# Single changes in a nanobody against a Photobacterium methyltransferase domain-containing protein

Target, a methyltransferase domain-containing protein from Photobacterium (possibly one domain of it): MATVDWLSSLSNQTILNPRSHLIEAHEYIGEHGERKVAVDCACGNGRDTLYLLEQGYHVYAFDNDRPRLKALSEHPLLGAHPNLDIQISSFADYKFPRANLINASACLFFCTPQDFNTLWGNISNSLKKNGIFCGHFLGKEALEPNEKLPILTHSQFELEQLLADYYIISWKKKQEYSANLTGKKRLWLIHTIIAMKK

Starting nanobody: QVQLVESGGGLVQAGGSLRLSCAASGFTVSSYLNAWYRQAPGKQRELVAAINPAGSTGYADFVKGRFTISRGNAKNTVYLQMNSLSVEDTAVYYCATPILLIPDPTKRYWGQGTQVTVSS

This is the structural model for those sequences.
Amino acid sequence: MATVDWLSSLSNQTILNPRSHLIEAHEYIGEHGERKVAVDCACGNGRDTLYLLEQGYHVYAFDNDRPRLKALSEHPLLGAHPNLDIQISSFADYKFPRANLINASACLFFCTPQDFNTLWGNISNSLKKNGIFCGHFLGKEALEPNEKLPILTHSQFELEQLLADYYIISWKKKQEYSANLTGKKRLWLIHTIIAMKK
Amino acid sequence: QVQLVESGGGLVQAGGSLRLSCAASGFTVSSYLNAWYRQAPGKQRELVAAINPAGSTGYADFVKGRFTISRGNAKNTVYLQMNSLSVEDTAVYYCATPILLIPDPTKRYWGQGTQVTVSS
């Protein structure tokens, strides 16, 4: 397997395979007689969006980057899919529908600290009982004392508090040395979480 | 004020042809992805064909070369030429407001549709 910095892959618009933790998260949704709803946060080029559509979800996808959404919306098969709703929106402005699955991969650490508690509340309140959250967080370990970055980080304890209303299905941690988020090389701790809303 | 009017449906014998039209006002069809959908009784709405600003097209697997999507920019209209029709093609056919033009994501406009009925 080629060595690819996970953080550098965030900007790679040619990756069309879904993220593996999303595939795993979907396995916990189970079979339903009703239509399944998923939200794809910061959907980019639609790699996870396509997977979710193929699994039978009605998908609500949003991103604040108009060029990426325009490219997705002009894809002849994906952009015209009858079960896809696309919106240009920020985290602060997005109105989450009631959902069985919320995918927030590689995106929440771009939320401002001012908006994050409201965003997390919106995510949590929009998930149905037994709904699945999957996504990434970055650990505070990469920061020097009193350092301020335009990248939101969380301690282990803070993440445990965010997940107090969830059953944790999977919590993987990976260290990666990278300059891609801030221009300065740092050893990032990447949390990949799958959790079921109580 | 975006408006879409479907026309061209009707009753046709199996093996026959129809041409559907989606006349648009309030936006320029060549600037957006446009698509035709269909819905048969008791079934979910499904994509039939789409055409994007660059002229690239996509078709559902069941089309298999029988249908052609196109646009007439002078008339601001999207067309669906349907050939070799079979009874399985019986449905209401719709065009829809391009997805990035929908101001309220909960109020997707699908038009009134045009009925296509294929007799054996």
């Amino acid at each position: 397997m080629a060595t690819v910095d996970w953080l550098s892959s965030l900007s790679n618009q040619t990756i069309l395979n879904p993220r593996s933790h999303l595939i795993e998260a979907h396995e916990y949704i189970g079979e339903h007689g009703e239509r399944k709803v998923a939200v794809d946060c910061a959907c980019g080029n639609g790699r996870d969006t396509l997977y979710l559509l193929e699994q039978g979800y009605h998908v609500y996808a949003f991103d604040n980057d108009r060029p990426r959404l325009k490219a997705l919306s002009e894809h002849p098969l994906l952009g015209a899919h009858p079960n896809l709703d696309i919106q240009i929106s920020s985290f602060a402005d997005y109105k989450f529908p009631r959902a069985n699955l919320i995918n927030a991969s590689a995106c929440l650490f771009f939320c401002t600290p001012q908006d994050f508690n409201t965003l997390w509340g919106n995510i949590s309140n929009s998930l149905k009982k037994n709904g699945i959250f999957c996504g990434h967080f970055l650990g505070k370990e990469a920061l020097e004392p009193n350092e301020k970055l335009p990248i939101l980080t969380h301690s282990q304890f803070e993440l445990e508090q965010l997940l107090a209303d969830y059953y944790i299905i999977s919590w993987k941690k990976k260290q990666e040395y990278s300059a891609n988020l801030t221009g300065k090389k740092r050893l990032w701790l990447i949390h990949t979480i799958i959790a079921m809303k109580k | 004020q975006v408006q879409l009017v479907e026309s061209g449906g009707g009753l046709v014998q199996a093996g026959g042809s129809l041409r559907l039209s989606c006349a648009a006002s309030g936006f320029t069809v060549s600037s957006y992805l446009n698509a035709w959908y269909r819905q048969a009784p008791g079934k979910q709405r499904e994509l039939v064909a789409a055409i994007n600003p660059a002229g690239s097209t996509g078709y559902a697997d069941f089309v298999k070369g029988r249908f052609t999507i196109s646009r007439g920019n002078a008339k601001n209209t999207v067309y669906l030429q349907m050939n070799s029709l079979s009874v399985e093609d019986t449905a209401v056919y719709y065009c829809a407001t391009p997805i990035l033009l929908i101001p309220d994501p909960t109020k997707r406009y699908w038009g009134q549709g045009t009925q296509v009925t294929v007799s054996s």

The site centres on target residues S73 to Q87, which run from a helix (S73, E74) through a loop (including P76, G79, A80 and P82) into a strand (L84 to Q87). In the starting design, the binder's L33 in CDR1 and A50, N52 and P53 in CDR2 meet the helix and loop. Its framework residues Y37, L47 and W110 rest against the loop, while CDR3 reaches the strand through I99, P105 and R108. Numbering is sequential along each chain and follows no antibody scheme.

All structures and binding effects described here are computed predictions, and none has been measured. Each trial makes one change to the running best and is compared with it.

## 1. G to L at position 58

Changing G to L at position 58, in CDR2, is computed to be highly unfavorable. The glycine only grazes target P76 and L77, and the leucine variant cannot be placed reliably on the target. A plausible reading is that the loop passes too close to leave room for a large side chain. The starting design remains the running best.

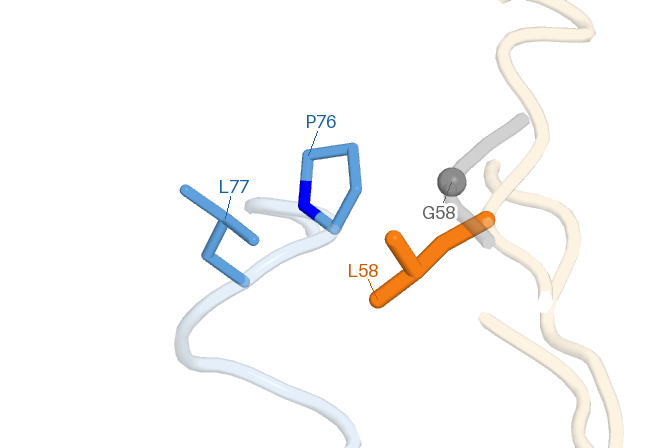
G to L at position 58, with the old side chain in gray, the new one in orange and target residues P76 and L77 in blue. Only one of the repeated predictions is pictured each time, with dashes for its possible hydrogen bonds; a bond that most other predictions lack is treated as absent in the text.

## 2. I to Y at position 99

With I to Y at position 99, in CDR3, the design ranks worse. The isoleucine lies against L84, D85 and I86 of the target strand, whereas the tyrosine variant has no dependable binding pose. A longer aromatic side chain with a polar tip may fit poorly where a compact aliphatic one sits. I99 is kept.

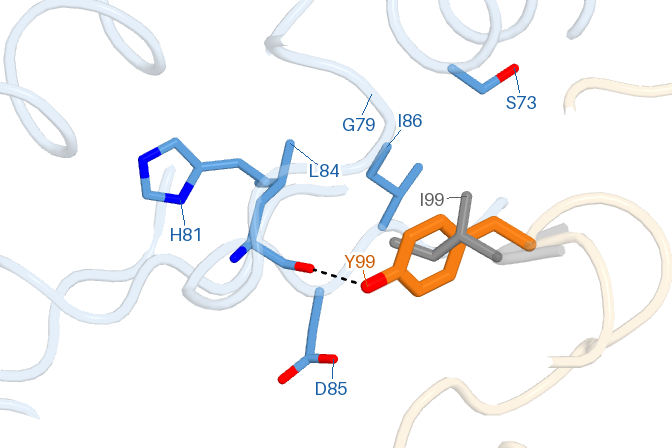
I to Y at position 99, shown with target S73, G79, H81 and L84 to I86.

## 3. G to R at position 58

The calculation strongly disfavors G to R at position 58 in CDR2. In place of glycine's marginal contact with target P76 and L77, there is no trustworthy model of the complex. Arginine and leucine differ greatly in polarity, so their shared outcome suggests a problem with bulk, or with losing a backbone shape that glycine allows. The change is dropped.

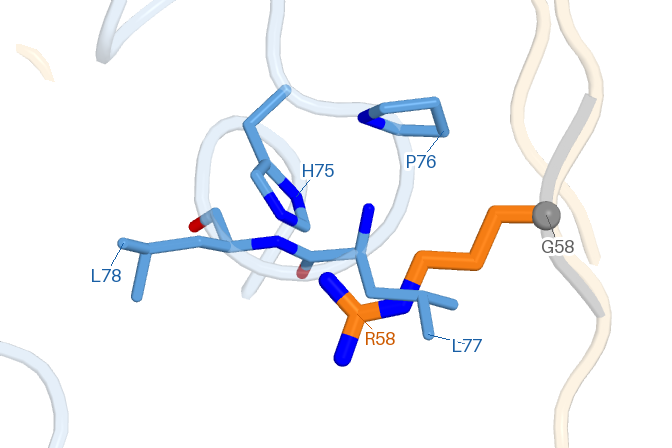
G to R at position 58, with the variant laid onto the earlier design's pose beside target H75 to L78.

## 4. D to G at position 104

The variant with D to G at position 104, in CDR3, is expected to be a stronger binder. The aspartate has no consistent partner on the target, and the glycine only brushes Q87. The binder shifts on the site, and its I99 loses packing against target D85 and I86.

These contacts do not explain the gain. Glycine may let CDR3 bend more comfortably, or it may help to remove a charge that has no target partner. This variant becomes the running best.

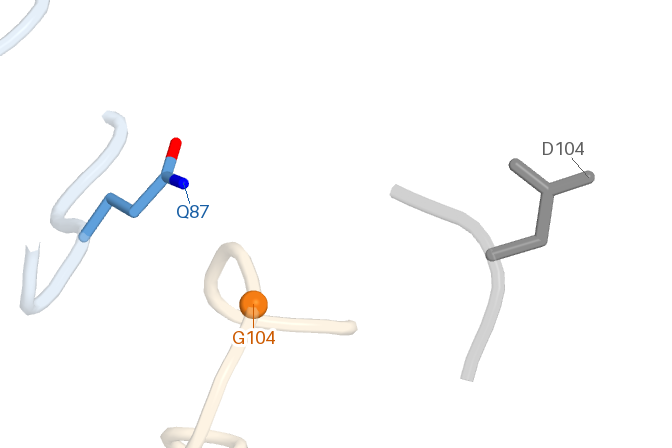
D to G at position 104 near target Q87, with the old binder laid onto the new pose.

## 5. A to F at position 50

The predicted effect of A to F at position 50, in CDR2, is negative. Alanine sets its methyl group against target P76. The phenylalanine variant adopts a different pose, in which the ring meets target Y28 and M196. This suggests that the original arrangement cannot house the ring and that the alternative does not make up for its loss. A50 stays.

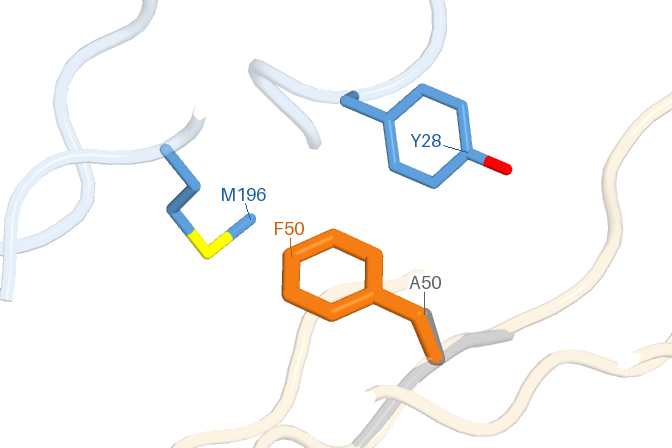
A to F at position 50 with target Y28 and M196, the old binder being laid onto the new pose.

## 6. A to M at position 50

A to M at position 50 ranks far worse than the running best. Alanine at this CDR2 position sits against target P76, but with methionine the calculation finds no convincing placement for the binder. Methionine is hydrophobic like alanine and more flexible than phenylalanine, so size is the likelier obstacle. The running best is unchanged.

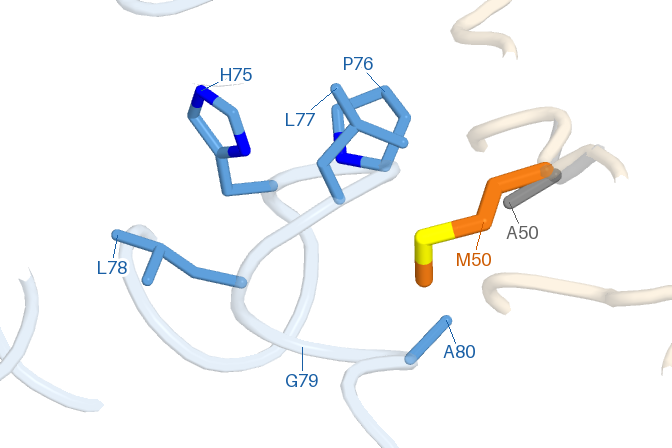
A to M at position 50, with the variant superimposed on the earlier design's pose next to target H75 to A80.

## 7. G to R at position 58

G to R at position 58, now made in the design carrying G104, is again computed to be very unfavorable. G58 still lies at the edge of contact with target P76 and L77, and the arginine variant again lacks a reliable pose. The change in CDR3 does not appear to ease the restriction in CDR2, and G58 is retained.

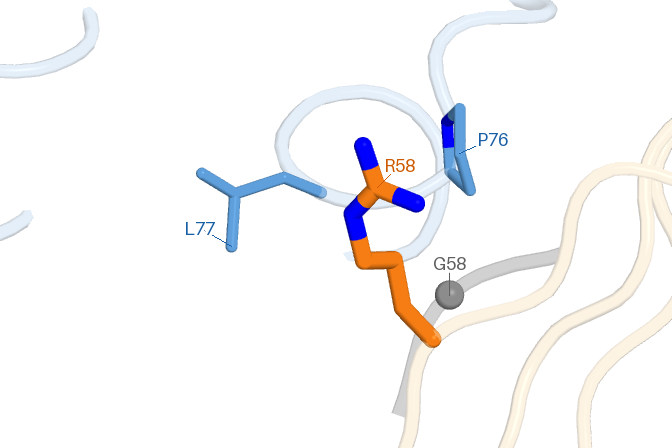
G to R at position 58, shown beside target P76 and L77.

## 8. T to M at position 106

T to M at position 106, in CDR3, is favored by the calculation. In the running best, threonine hydrogen-bonds to the backbone of target I86 through both its own backbone and its side chain. Methionine preserves the bond between backbones and replaces the side-chain bond with packing against I86.

The pose also shifts, bringing binder L100 against target L69 and binder I102 against target R66. The added packing, local and distant, probably outweighs the lost hydrogen bond. M106 joins G104 in the running best.

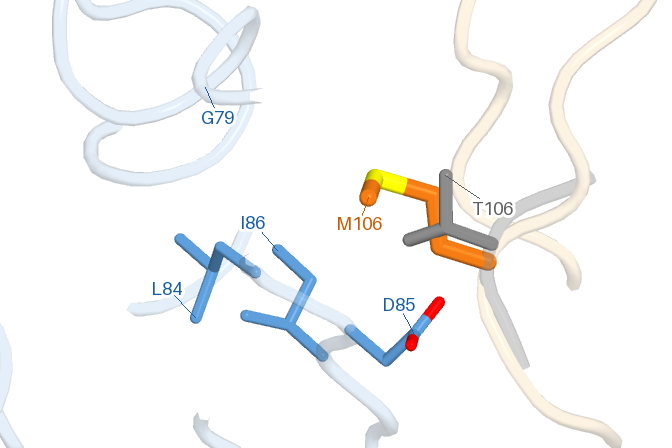
T to M at position 106, with target G79, L84, D85 and I86.

## 9. G to L at position 104

After G to L at position 104, in CDR3, the nanobody is expected to be a much weaker binder. Glycine makes only glancing contact with target Q87, and the leucine variant cannot be positioned with confidence. Glycine now outranks both a charged and a nonpolar residue here, which points to small size or backbone freedom more than to the removal of charge. G104 is kept.

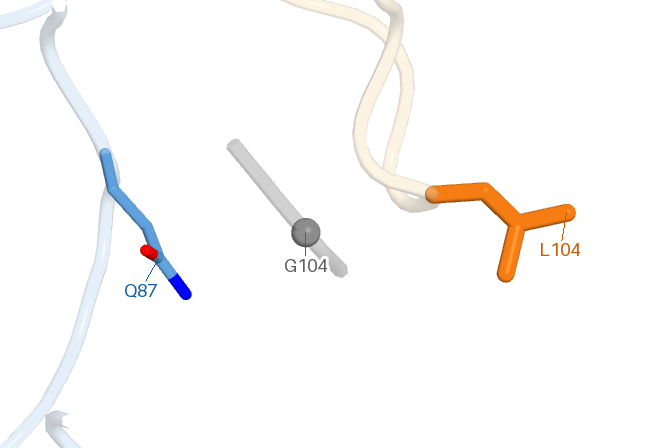
G to L at position 104 near target Q87, with the variant laid onto the earlier design's pose.

## 10. P to S at position 53

P to S at position 53, in CDR2, ranks about the same as the running best. Proline rests against target E74, whereas serine hydrogen-bonds to that glutamate through both its backbone and its hydroxyl. Binder L33 also gains contact with E74.

Serine offers hydrogen-bond donors that proline lacks, but such bonds compete with water, and their benefit may be offset by the loss of proline's packing and rigidity. The change is not carried forward.

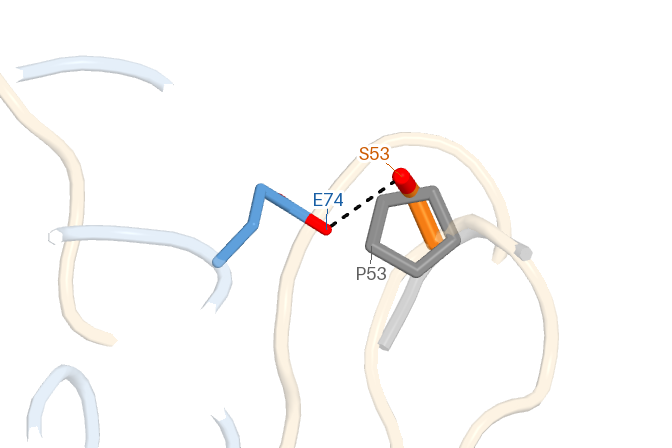
P to S at position 53 beside target E74, with the old binder superimposed on the new pose.

## 11. N to W at position 52

For N to W at position 52, in CDR2, the predicted effect is positive. Both side chains lie against target E74 and hydrogen-bond to its backbone. Tryptophan can donate that bond from its ring NH while presenting a much broader surface.

As the pose shifts, binder L33 gains packing with target E74, and binder I99 with target S73 and G79. In exchange, binder L47, A50 and L100 lose their packing with target L77, P76 and I86, respectively. The benefit may therefore come from closer seating around the end of the helix as well as from the ring itself. W52 enters the running best alongside G104 and M106.

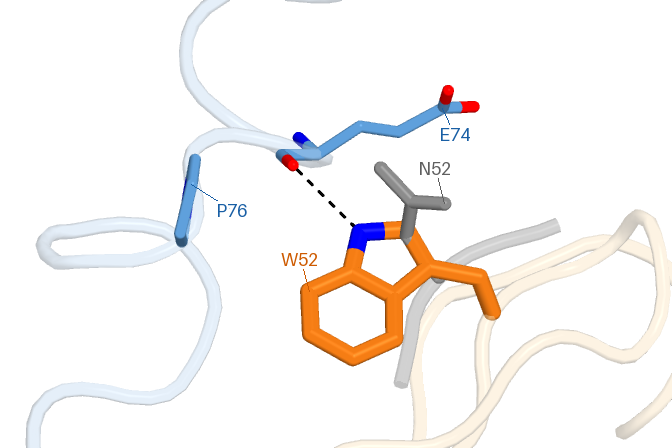
N to W at position 52, shown with target E74 and P76.

## 12. R to K at position 108

R to K at position 108, in CDR3, is heavily disfavored by the calculation. The arginine side chain hydrogen-bonds to the backbone of target H81, and its own backbone bonds to target D85. The lysine variant yields no credible pose. Since both residues are positively charged, the position seems to depend on the reach and hydrogen-bonding geometry of arginine's guanidinium group. R108 stays.

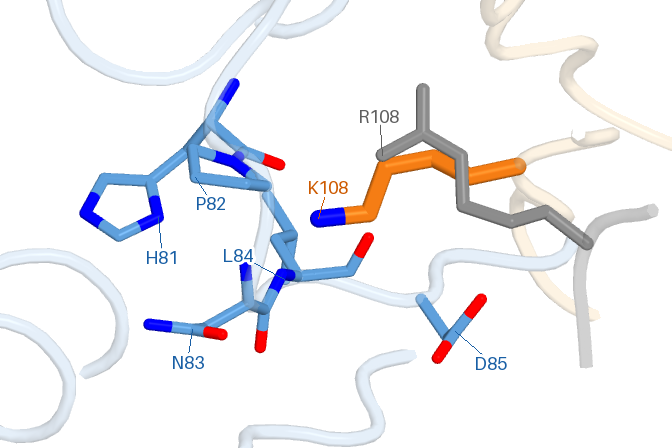
R to K at position 108, with the variant laid onto the earlier design's pose along target H81 to D85.

## 13. L to D at position 33

The design with L to D at position 33, in CDR1, ranks far worse. Leucine bridges the target's helix and loop by contacting E74, G79 and A80, while the aspartate variant has no well-defined placement. Aspartate would remove nonpolar surface and put a negative charge near E74, and either could account for the result. L33 is retained.

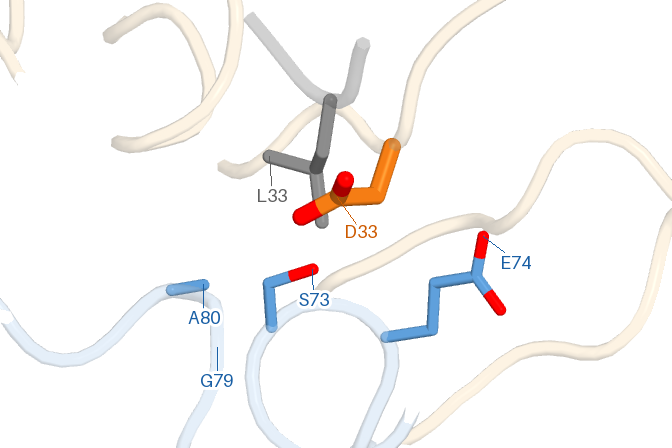
L to D at position 33, with target S73, E74, G79 and A80.

## 14. I to L at position 99

I to L at position 99, in CDR3, has a large negative predicted effect. In the running best, isoleucine touches target S73, G79 and I86, spanning helix, loop and strand. Leucine keeps only the contact with I86, and binder L33 loses its packing against target E74.

The two side chains are isomers, so the difference probably lies in shape, with isoleucine branching closer to the backbone. A need for that shape also fits the earlier result with tyrosine. The change is discarded.

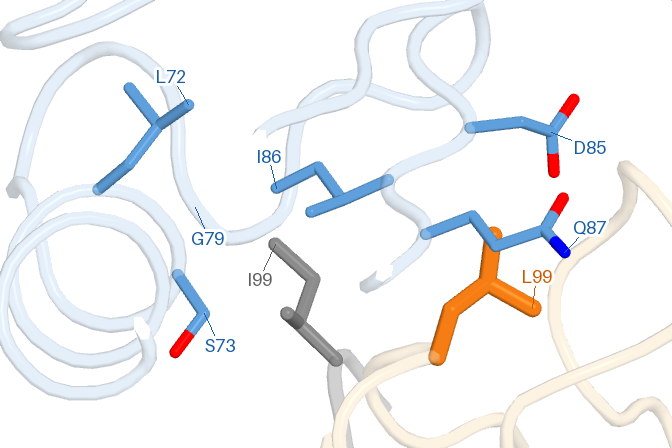
I to L at position 99, among target L72, S73, G79 and D85 to Q87.

## 15. A to Y at position 50

Changing A to Y at position 50, in CDR2, is computed to be strongly unfavorable. Alanine now only skims target A80, yet the tyrosine variant cannot be modelled in a reliable pose. Together with phenylalanine and methionine, this suggests that space at position 50 is limited even when its direct contact is slight. The running best keeps A50.

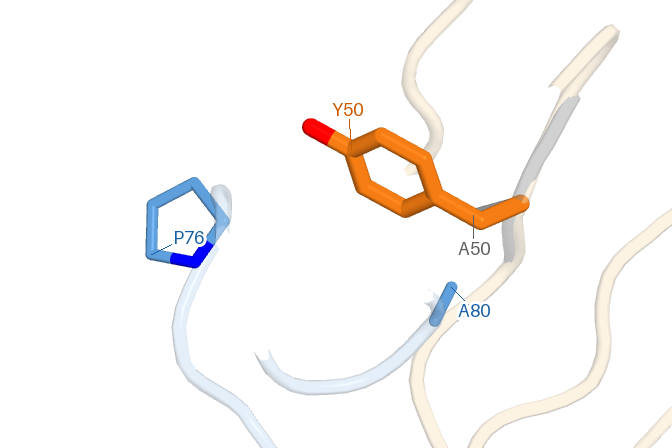
A to Y at position 50 near target P76 and A80, with the variant superimposed on the earlier design's pose.

## The final design

The best design overall carries D to G at position 104, T to M at position 106 and N to W at position 52. It ranks far better than the start, and its interface is predicted with confidence.

Final nanobody: QVQLVESGGGLVQAGGSLRLSCAASGFTVSSYLNAWYRQAPGKQRELVAAIWPAGSTGYADFVKGRFTISRGNAKNTVYLQMNSLSVEDTAVYYCATPILLIPGPMKRYWGQGTQVTVSS

In the final model, binder M106 lies against target Y60, Y94, K95 and P97, a different setting from its contact with I86 in trial 8. Both settings offer nonpolar surface suited to methionine.

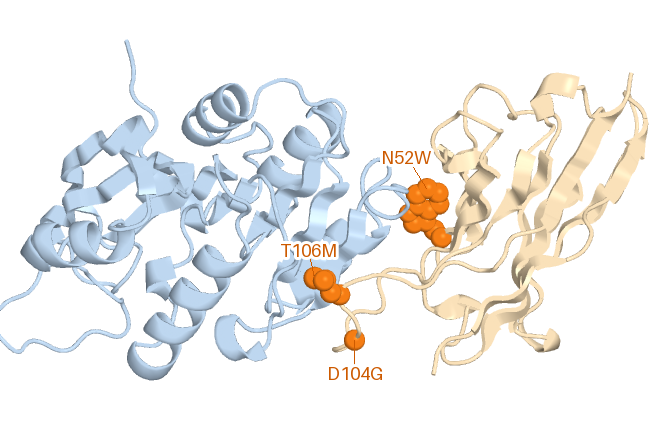
The whole final complex, with the target in pale blue, the binder in pale orange and the side chains that differ from the start as orange spheres.

## What this target wants from a binder

Around the target's helix and loop, the predictions favor closely fitted, largely nonpolar side chains. Binder L33 covers target E74, G79 and A80, and binder I99 spans target S73, G79 and I86. Binder W52 combines a broad ring with a hydrogen bond to the E74 backbone, while neighbouring position 53 accepts proline or serine about equally. The framework residues Y37, L47 and W110 together cover target A80 and P82, although no trial tests alternatives to them.

Toward the target strand, the predictions favor methionine over threonine at binder position 106, and arginine at 108, which hydrogen-bonds to target H81 and D85. They also favor small residues at binder positions that make little contact: alanine at 50 and glycine at 58 and 104.

The changes to avoid, according to the calculation, are added bulk at those small positions, aspartate at 33 and tyrosine at 99. Even the conservative changes I to L at position 99 and R to K at position 108 are expected to weaken binding greatly, which suggests that this site selects for side-chain shape as well as for hydrophobicity and charge.